Interviewer: The target is the flagellum biosynthesis repressor FlbT from Parvularculaceae.

Target sequence: MAGLVLNLRPNEKFIINGVVVQNGAKRAQIRIENDDANVLRVSDAIHPKDVNTPVKRAYYIAQLLISCDIEEAEGRKKLAGALQDLLGVFRMGDPAERLGKAVESLQERRYYSIICHLKAILPAEEELLNYAHSRQAMGEPMLKQAV

Starting minibinder: QTFLEQLLSQSPEETHEVFRALYEVFKKHLAQLESEFKSGAFPVSKSEWKGVKSDYEFYIADLKELVEELERALQ

Folding the sequences together gives this model.
């Protein structure tokens, strides 16, 4: 059914199923008719040096699957494990729902959908890290179990 | 309502369990990065490896600090 519509900036680079494509000098809109194509804007790619959280690691593995820079069976196995680990952390609300959809998308080899869901989870991970850092900076422990 | 706000509205035990899970996942991530760094099993070419090696050393150091912060917060 409906494909993926991309609004492209001048000279914008993106990857479609491992193929690097660059737009021309003018804004353009394209539709990818295949509903199973995996697309990544190069501007949305994270550099390996920036993979400093578990959510970003899952994101990066999905990125490698789209770019075909990892063997697919290996990448899928690593991504499945990473998503399961994240489900243990993000147990409620929108992040949990997003991770559930990411797991479904993995079964369908829809790695672009996984990236979109993980991108939406990044703020929640940042909130947890900022909270832990803030508590440590003020010398306050996390909540402890009652004795 | 943000994820953090939802989490903090839970019991202290549930909140602590989430942060413990986060800590364990960060430890796993750190171990994976260290293994990949030592073996050179990054998904980058050997020529790119030379260019990113110092960046990875920096990132491993940052990640160790994050793991230590989480550990201290959990006490």
């Amino acid at each position: 059914m409906a494909g993926l519509v991309l609004n492209l900036r001048p000279n914008e680079k993106f990857i479609i199923n491992g193929v690097v494509v660059q737009n021309g000098a003018k804004r353009a809109q394209i539709r990818i008719e295949n509903d199973d194509a995996n697309v990544l804007r190069v501007s949305d790619a994270i550099h390996p040096k920036d993979v400093n959280t578990p959510v970003k690691r899952a994101y990066y593995i999905a990125q490698l699957l789209i770019s075909c820079d990892i063997e697919e069976a290996e990448g899928r196995k690593k991504l499945a494990g990473a998503l399961q680990d994240l489900l243990g952390v993000f147990r409620m609300g929108d992040p949990a729902e997003r991770l559930g959809k990411a797991v479904e998308s993995l079964q369908e080899r829809r790695y672009y959908s996984i990236i979109c869901h993980l991108k939406a989870i990044l703020p929640a991970e940042e909130e947890l890290l900022n909270y832990a850092h803030s508590r440590q900076a003020m010398g306050e422990p996390m909540l402890k179990q009652a004795v | 309502q943000t994820f953090l706000e939802q989490l903090l509205s839970q019991s202290p035990e549930e909140t602590h369990e989430v942060f413990r899970a986060l800590y364990e996942v960060f430890k796993k991530h750190l171990a994976q990065l260290e293994s990949e760094f030592k073996s050179g099993a990054f998904p980058v070419s050997k020529s790119e490896w030379k260019g990113v090696k110092s960046d990875y050393e920096f990132y491993i150091a940052d990640l160790k600090e994050l793991v230590e912060e989480l550990e201290r917060a959990l006490q």

Designer: Every structure and binding outcome here is computed, not measured.

Interviewer: What about Leu8Phe/Gln32Lys? The binder's Leu8 rests against target Tyr131, and Gln32 hydrogen-bonds to target Arg57.

Designer: That candidate is a poorer predicted binder. Phe8 still meets Tyr131, but Lys32 loses the hydrogen bond and brings positive charge near target Arg57 and Lys78. Repulsion may contribute, though either substitution could be responsible.

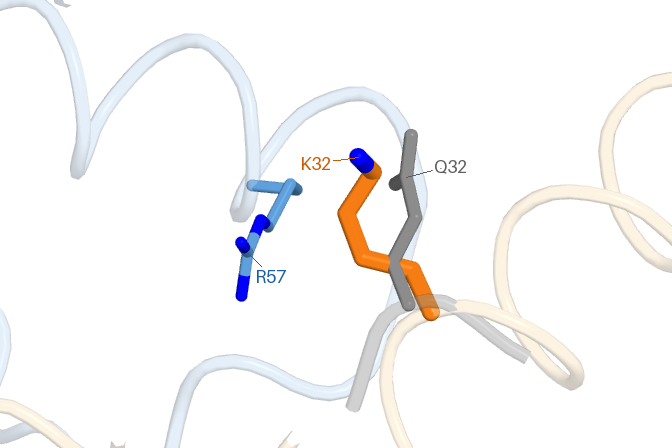
Gln32Lys near target Arg57, with the old side chain gray, the new one orange and target residues blue. Dashes in these pictures mark polar contacts in a single prediction; some don't hold up in repeat predictions, and the text doesn't count them.

Interviewer: And Asp62Asn, in helix 3? Asp62 has no lasting contact with the target.

Designer: It ranks about level. Asn62 makes no lasting contact either, so the charge there seems unimportant in this arrangement.

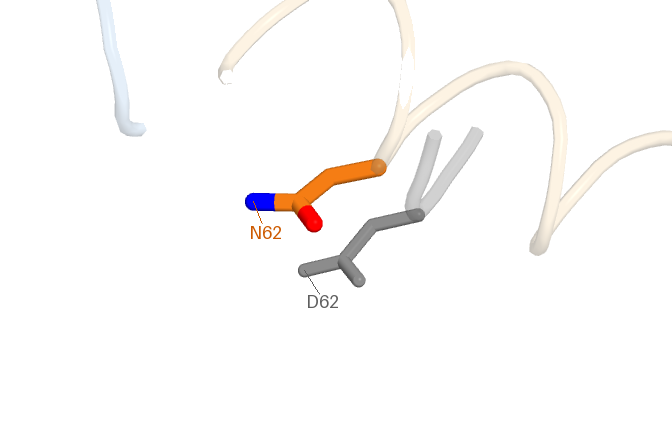
Asp62Asn, with no target residue near enough to draw.

Interviewer: Val25, in helix 2, sits against target Pro54 and Asp85. How does Val25Phe fare?

Designer: It is predicted to weaken binding greatly. The ring also reaches target Leu86, but binder His29 and Gln32 lose their hydrogen bonds. The extra bulk probably displaces these neighbors.

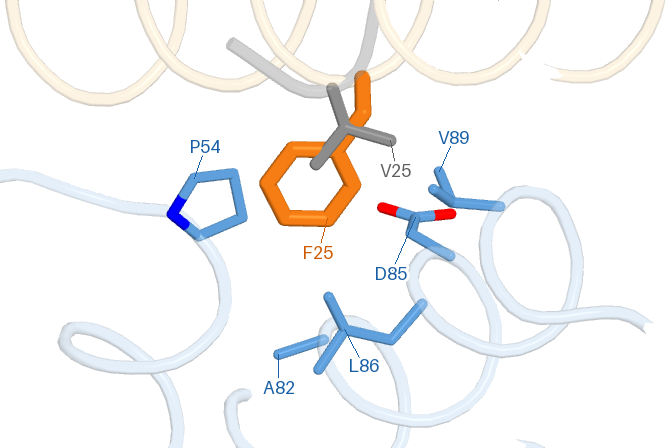
Val25Phe among target Pro54, Ala82, Asp85, Leu86 and Val89.

Interviewer: Take Leu33Lys/Gln75Ile. Leu33 grazes target Val51 and Arg57, while the terminal Gln75 lies against target Pro141 and Lys144.

Designer: The pair is predicted to be tolerated, with no gain. Lys33 puts like charge near Arg57, and Ile75 only brushes the target. Both positions may be too peripheral to matter much.

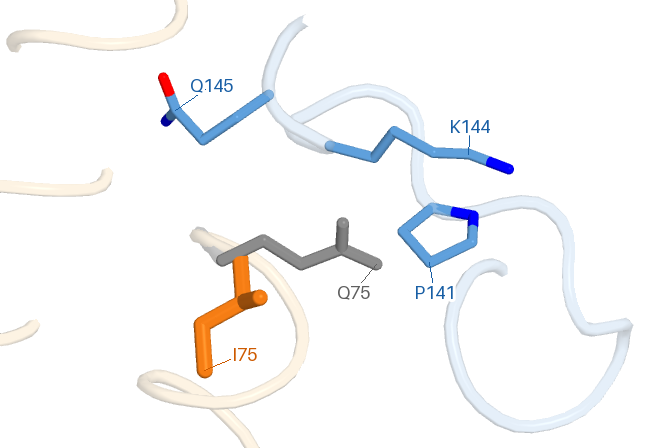
Gln75Ile beside target Pro141, Lys144 and Gln145.

Interviewer: What of Leu8Lys/Glu17Lys? Leu8 contacts target Tyr131, and Glu17 forms a salt bridge with target Arg91.

Designer: Predicted binding is essentially unchanged. Lys8 still lies along Tyr131, plausibly using its hydrocarbon stem. The salt bridge disappears, so it seems dispensable, although new contacts elsewhere may compensate.

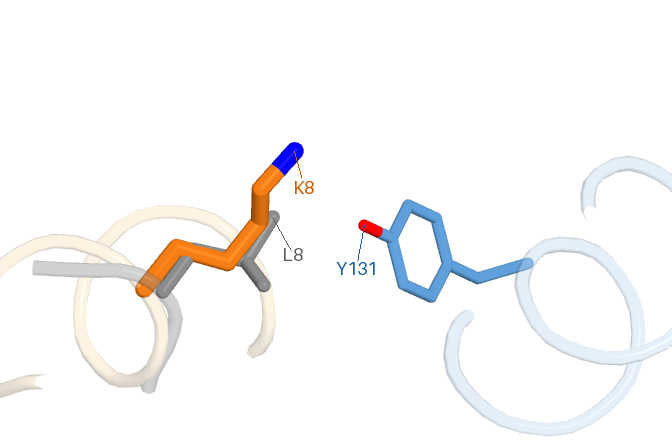
Leu8Lys next to target Tyr131.

Interviewer: Tyr59, in helix 3, touches and hydrogen-bonds to target Lys49 and Asp50. What does Tyr59Phe do?

Designer: It is computed to be favorable and becomes the current lead. Phe59 contacts target Lys49, Val51 and Asn52, while binder Glu48 and Val52 reach target Pro48. Losing the hydroxyl may free the ring to settle better against this loop.

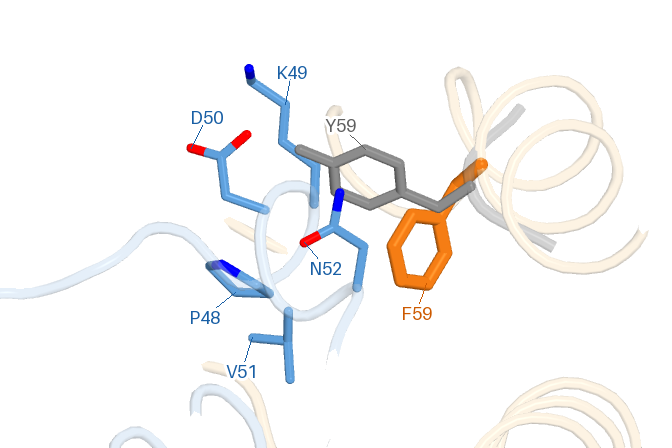
Tyr59Phe along target Pro48, Lys49, Asp50, Val51 and Asn52.

Interviewer: Now Ala21Ser/Phe59Tyr? Ala21 touches target Val89, and Phe59 has those loop contacts.

Designer: This ranks worse. Ser21 hydrogen-bonds to target Arg91 and the Gly88 backbone, and Tyr59 to the backbone of Val51 and Asn52. Such bonds may not repay the cost of shedding water. The result fits a preference for Phe59, but Ser21 could share the blame.

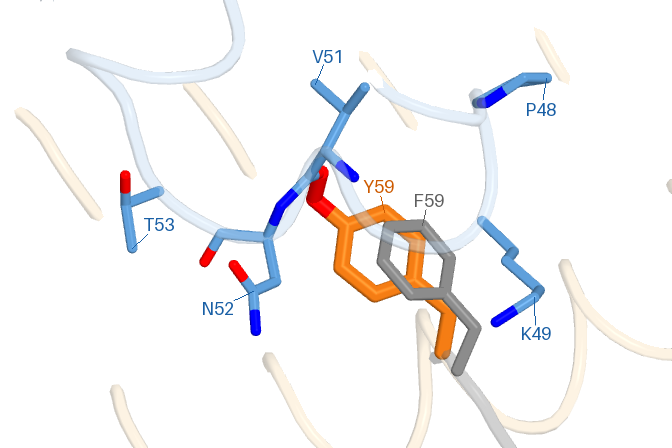
Phe59Tyr beside target Pro48, Lys49, Val51, Asn52 and Thr53.

Interviewer: Glu69, late in helix 3, hydrogen-bonds to target His133 and touches Gln136. How about Glu69Ala?

Designer: The prediction is unfavorable. Alanine hardly reaches either residue and cannot make the hydrogen bond, which likely explains the loss.

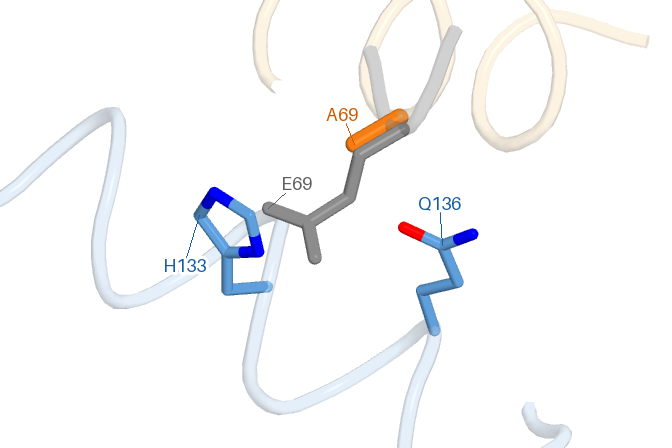
Glu69Ala facing target His133 and Gln136.

Interviewer: And Leu8Phe alone, replacing the leucine against target Tyr131?

Designer: It is predicted to weaken binding. Phe8 keeps that contact, but binder Glu17 and Val18 let go of target Arg91. The rigid ring may fit less well than leucine or lysine, though the local contacts don't show why.

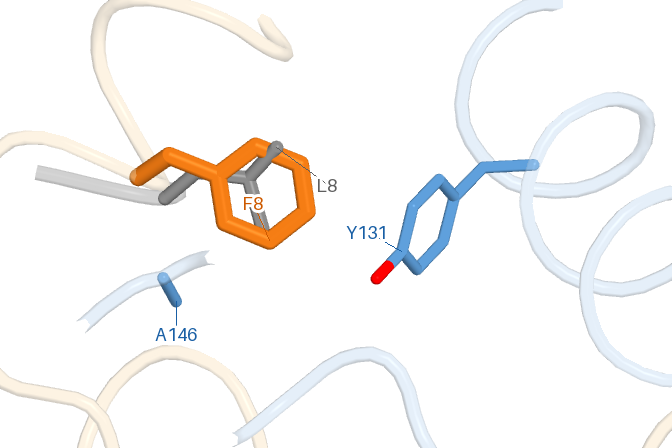
Leu8Phe near target Tyr131 and Ala146.

Interviewer: Phe42 and Val44, in the loop between helices 2 and 3, both touch target Pro48. What happens with Phe42Ile/Val44Thr?

Designer: The candidate is a poorer predicted binder. Ile42 loses hold of the target, and Thr44 only skims Tyr60, Leu64 and Asp69 on it. Lost nonpolar cover over Pro48 is a plausible cause, but the substitutions can't be separated.

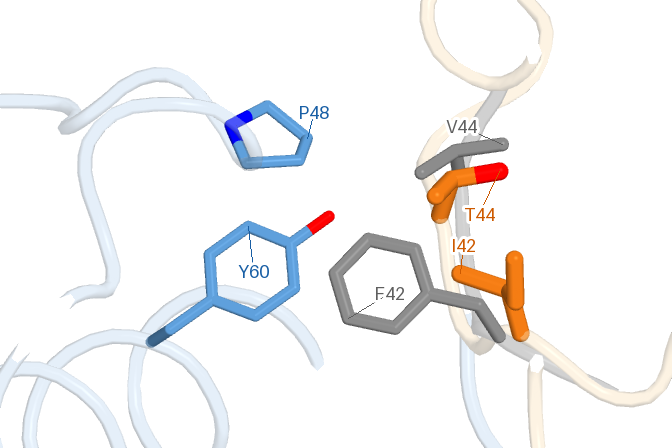
Phe42Ile/Val44Thr near target Pro48 and Tyr60.

Interviewer: Consider Asp62Asn/Leu66Ile, both in helix 3. Asp62 has no persistent partner, and Leu66 grazes target Asn52 and Leu129.

Designer: This is a far better predicted binder and becomes the current lead. The binder repositions: Asn62 touches target Ala132 and hydrogen-bonds to His133, while Ile66 meets Tyr131, Ala132 and Arg135. Binder His29 now touches target Ala82 and hydrogen-bonds to Asp85, and binder Phe3 gains a backbone hydrogen bond to target Glu127. Asp62Asn alone was neutral earlier, so Ile66 or the combination probably enables this fit.

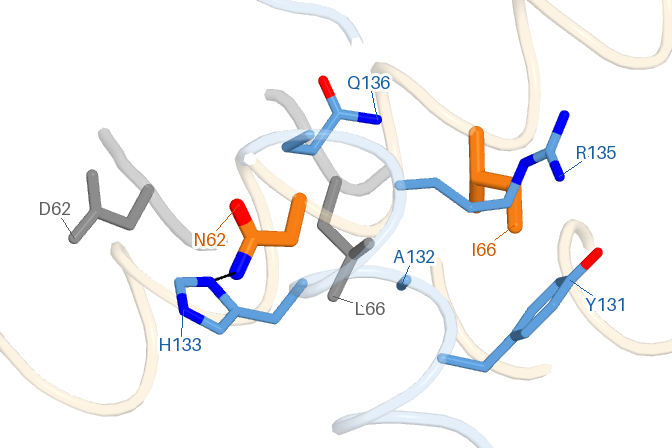
Asp62Asn/Leu66Ile near target Tyr131, Ala132, His133, Arg135 and Gln136, with the old binder overlaid on the new pose.

Interviewer: Glu65, on the same helix, just brushes target Gln136. What about Glu65Tyr?

Designer: It is predicted to be severely damaging. Tyr65 merely grazes target His133, and the binder moves, losing the Phe3 bond to Glu127 and the His29 contact with Ala82. The local contacts don't explain so large an effect.

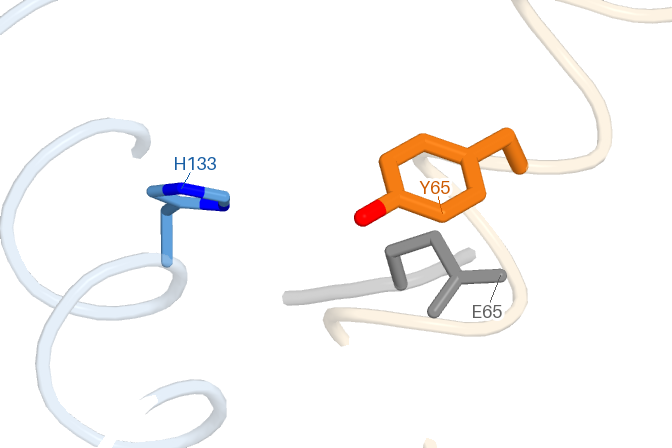
Glu65Tyr near target His133, with the old binder overlaid on the new pose.

Interviewer: In the current lead, Phe59 lies against target Leu129. How does Phe59Tyr do by itself?

Designer: It ranks far worse. Tyr59 leaves Leu129 and hydrogen-bonds to the target's Val51 backbone, while the binder shifts and His29 releases Asp85. The hydroxyl seems to draw the ring toward the loop, away from a nonpolar partner.

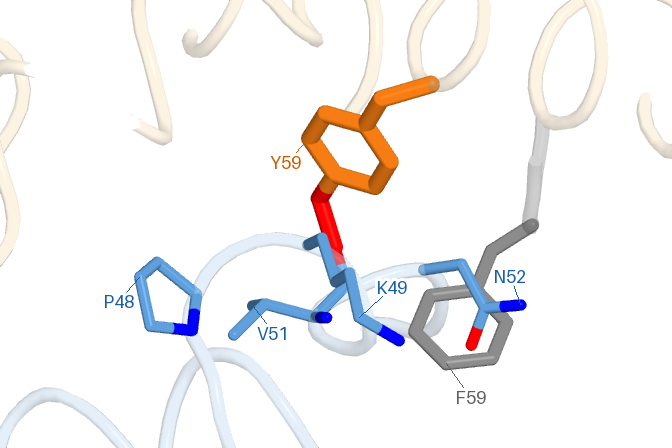
Phe59Tyr near target Pro48, Lys49, Val51 and Asn52, with the old binder overlaid on the new pose.

Interviewer: And Val44Leu? That loop valine contacts target Pro48 and Lys49.

Designer: It is computed to be strongly unfavorable. Leu44 keeps only Pro48, and the binder again moves, breaking the same Phe3 and His29 bonds. Valine's compact, nonpolar shape may be what suits this spot.

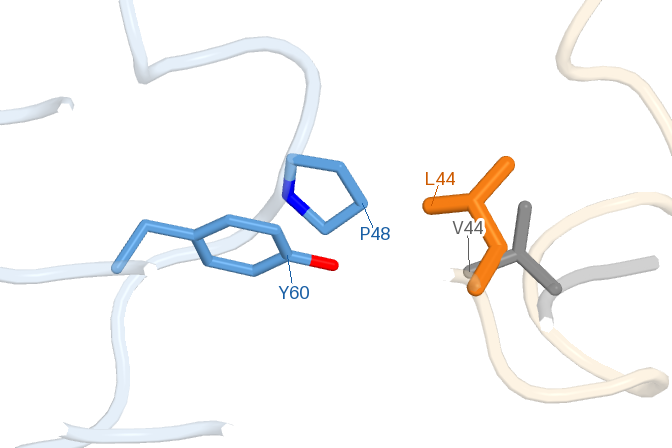
Val44Leu near target Pro48 and Tyr60, with the old binder overlaid on the new pose.

Interviewer: Val25 now touches target Pro54, Asp85 and Val89. What does Val25Ile do?

Designer: Predicted binding weakens sharply. Ile25 keeps those partners, yet the binder is displaced and His29 loses Ala82. Together with the phenylalanine result, this suggests there is no room for even one more carbon.

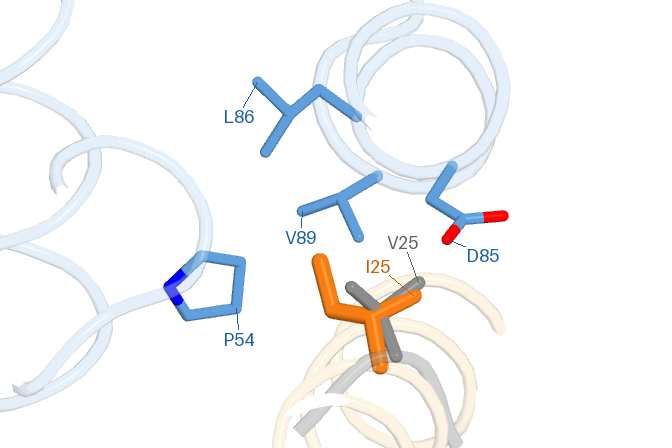
Val25Ile among target Pro54, Asp85, Leu86 and Val89.

Interviewer: Phe58, in helix 3, rests on target His133. How does Phe58Asn compare?

Designer: It is a far poorer predicted binder. Asn58 finds no stable partner, and the binder changes position. The broad ring probably helps hold helix 3 against His133 in a way a small amide cannot.

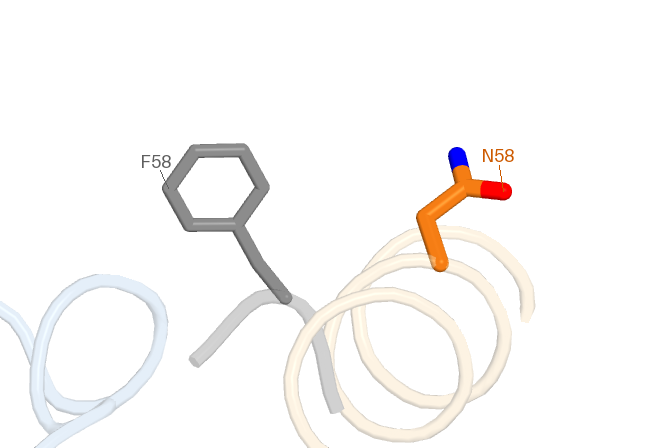
Phe58Asn, with the old binder overlaid on the new pose and no target residue near enough to draw.

Interviewer: Nearby, Tyr56 covers target Asn52, Thr53 and Pro54 and hydrogen-bonds to the Thr53 backbone. What about Tyr56Asp?

Designer: That is predicted to be very damaging. Asp56 keeps none of those contacts, and the binder shifts. A short, charged side chain presumably cannot replace the ring's surface.

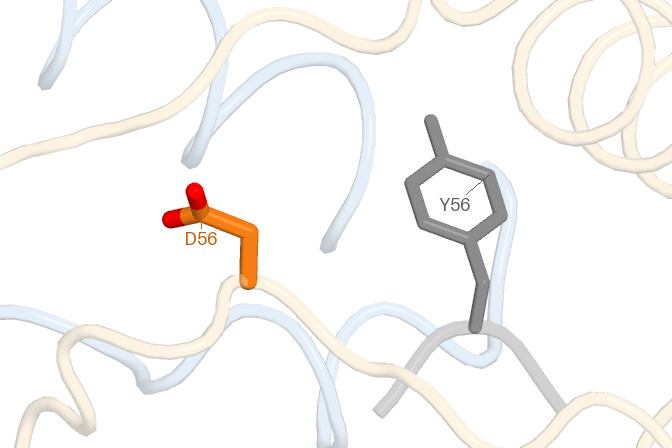
Tyr56Asp, with the old binder overlaid on the new pose and no target residue near enough to draw.

Interviewer: And Val25Thr/Tyr56Phe? Val25 meets target Pro54, Asp85 and Val89, and Tyr56 has the contacts just described.

Designer: The pair is predicted to be tolerated, and the current lead stays. Thr25 retains Pro54, while Phe56 retains Asn52 and Thr53 without the hydrogen bond. This suggests that size matters most at binder position 25, and that the ring matters more than the hydroxyl at 56.

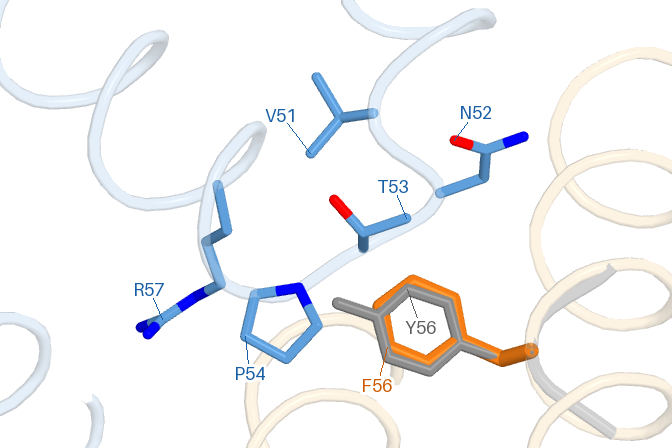
Tyr56Phe beside target Val51, Asn52, Thr53, Pro54 and Arg57.

Interviewer: Which design comes out best overall?

Designer: The one carrying Tyr59Phe/Asp62Asn/Leu66Ile. It is a far better predicted binder than the start, with a confidently modelled interface.

Final sequence: QTFLEQLLSQSPEETHEVFRALYEVFKKHLAQLESEFKSGAFPVSKSEWKGVKSDYEFFIANLKEIVEELERALQ

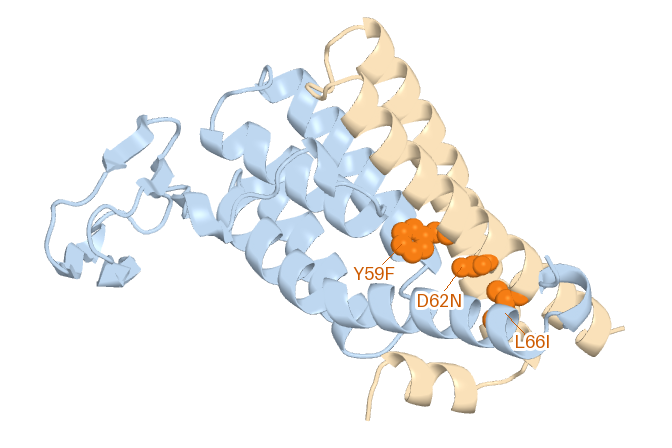
The final complex, with the target pale blue, the binder pale orange and side chains that differ from the start as orange spheres.

Interviewer: So what does this target want from a binder?

Designer: The modelled interface has a nonpolar base, with binder Phe3, Leu4, Phe19, Leu22 and Phe26 covering target residues including Met92, Val89, Leu128, Leu129 and Tyr131, though those binder positions are never varied. Binder Lys28 and His29 engage target Asp85, while Gln32 and Glu36 engage Arg57.

The predictions favor a valine-sized residue at binder position 25, valine at 44 and aromatic rings at 56 and 58. They also favor phenylalanine at 59 against target Leu129, and Asn62 together with Ile66 against the target helix around Ala132. Glu65 is worth keeping, as is Glu69, which ends up in a salt bridge with target Arg135.

They disfavor extra bulk at 25 or 44, phenylalanine at 8, tyrosine at 59 or 65, and replacing the rings at 56 or 58 with small polar side chains. Here, added hydrogen bonds appear to count for less than side chains of the size and shape that keep the binder seated.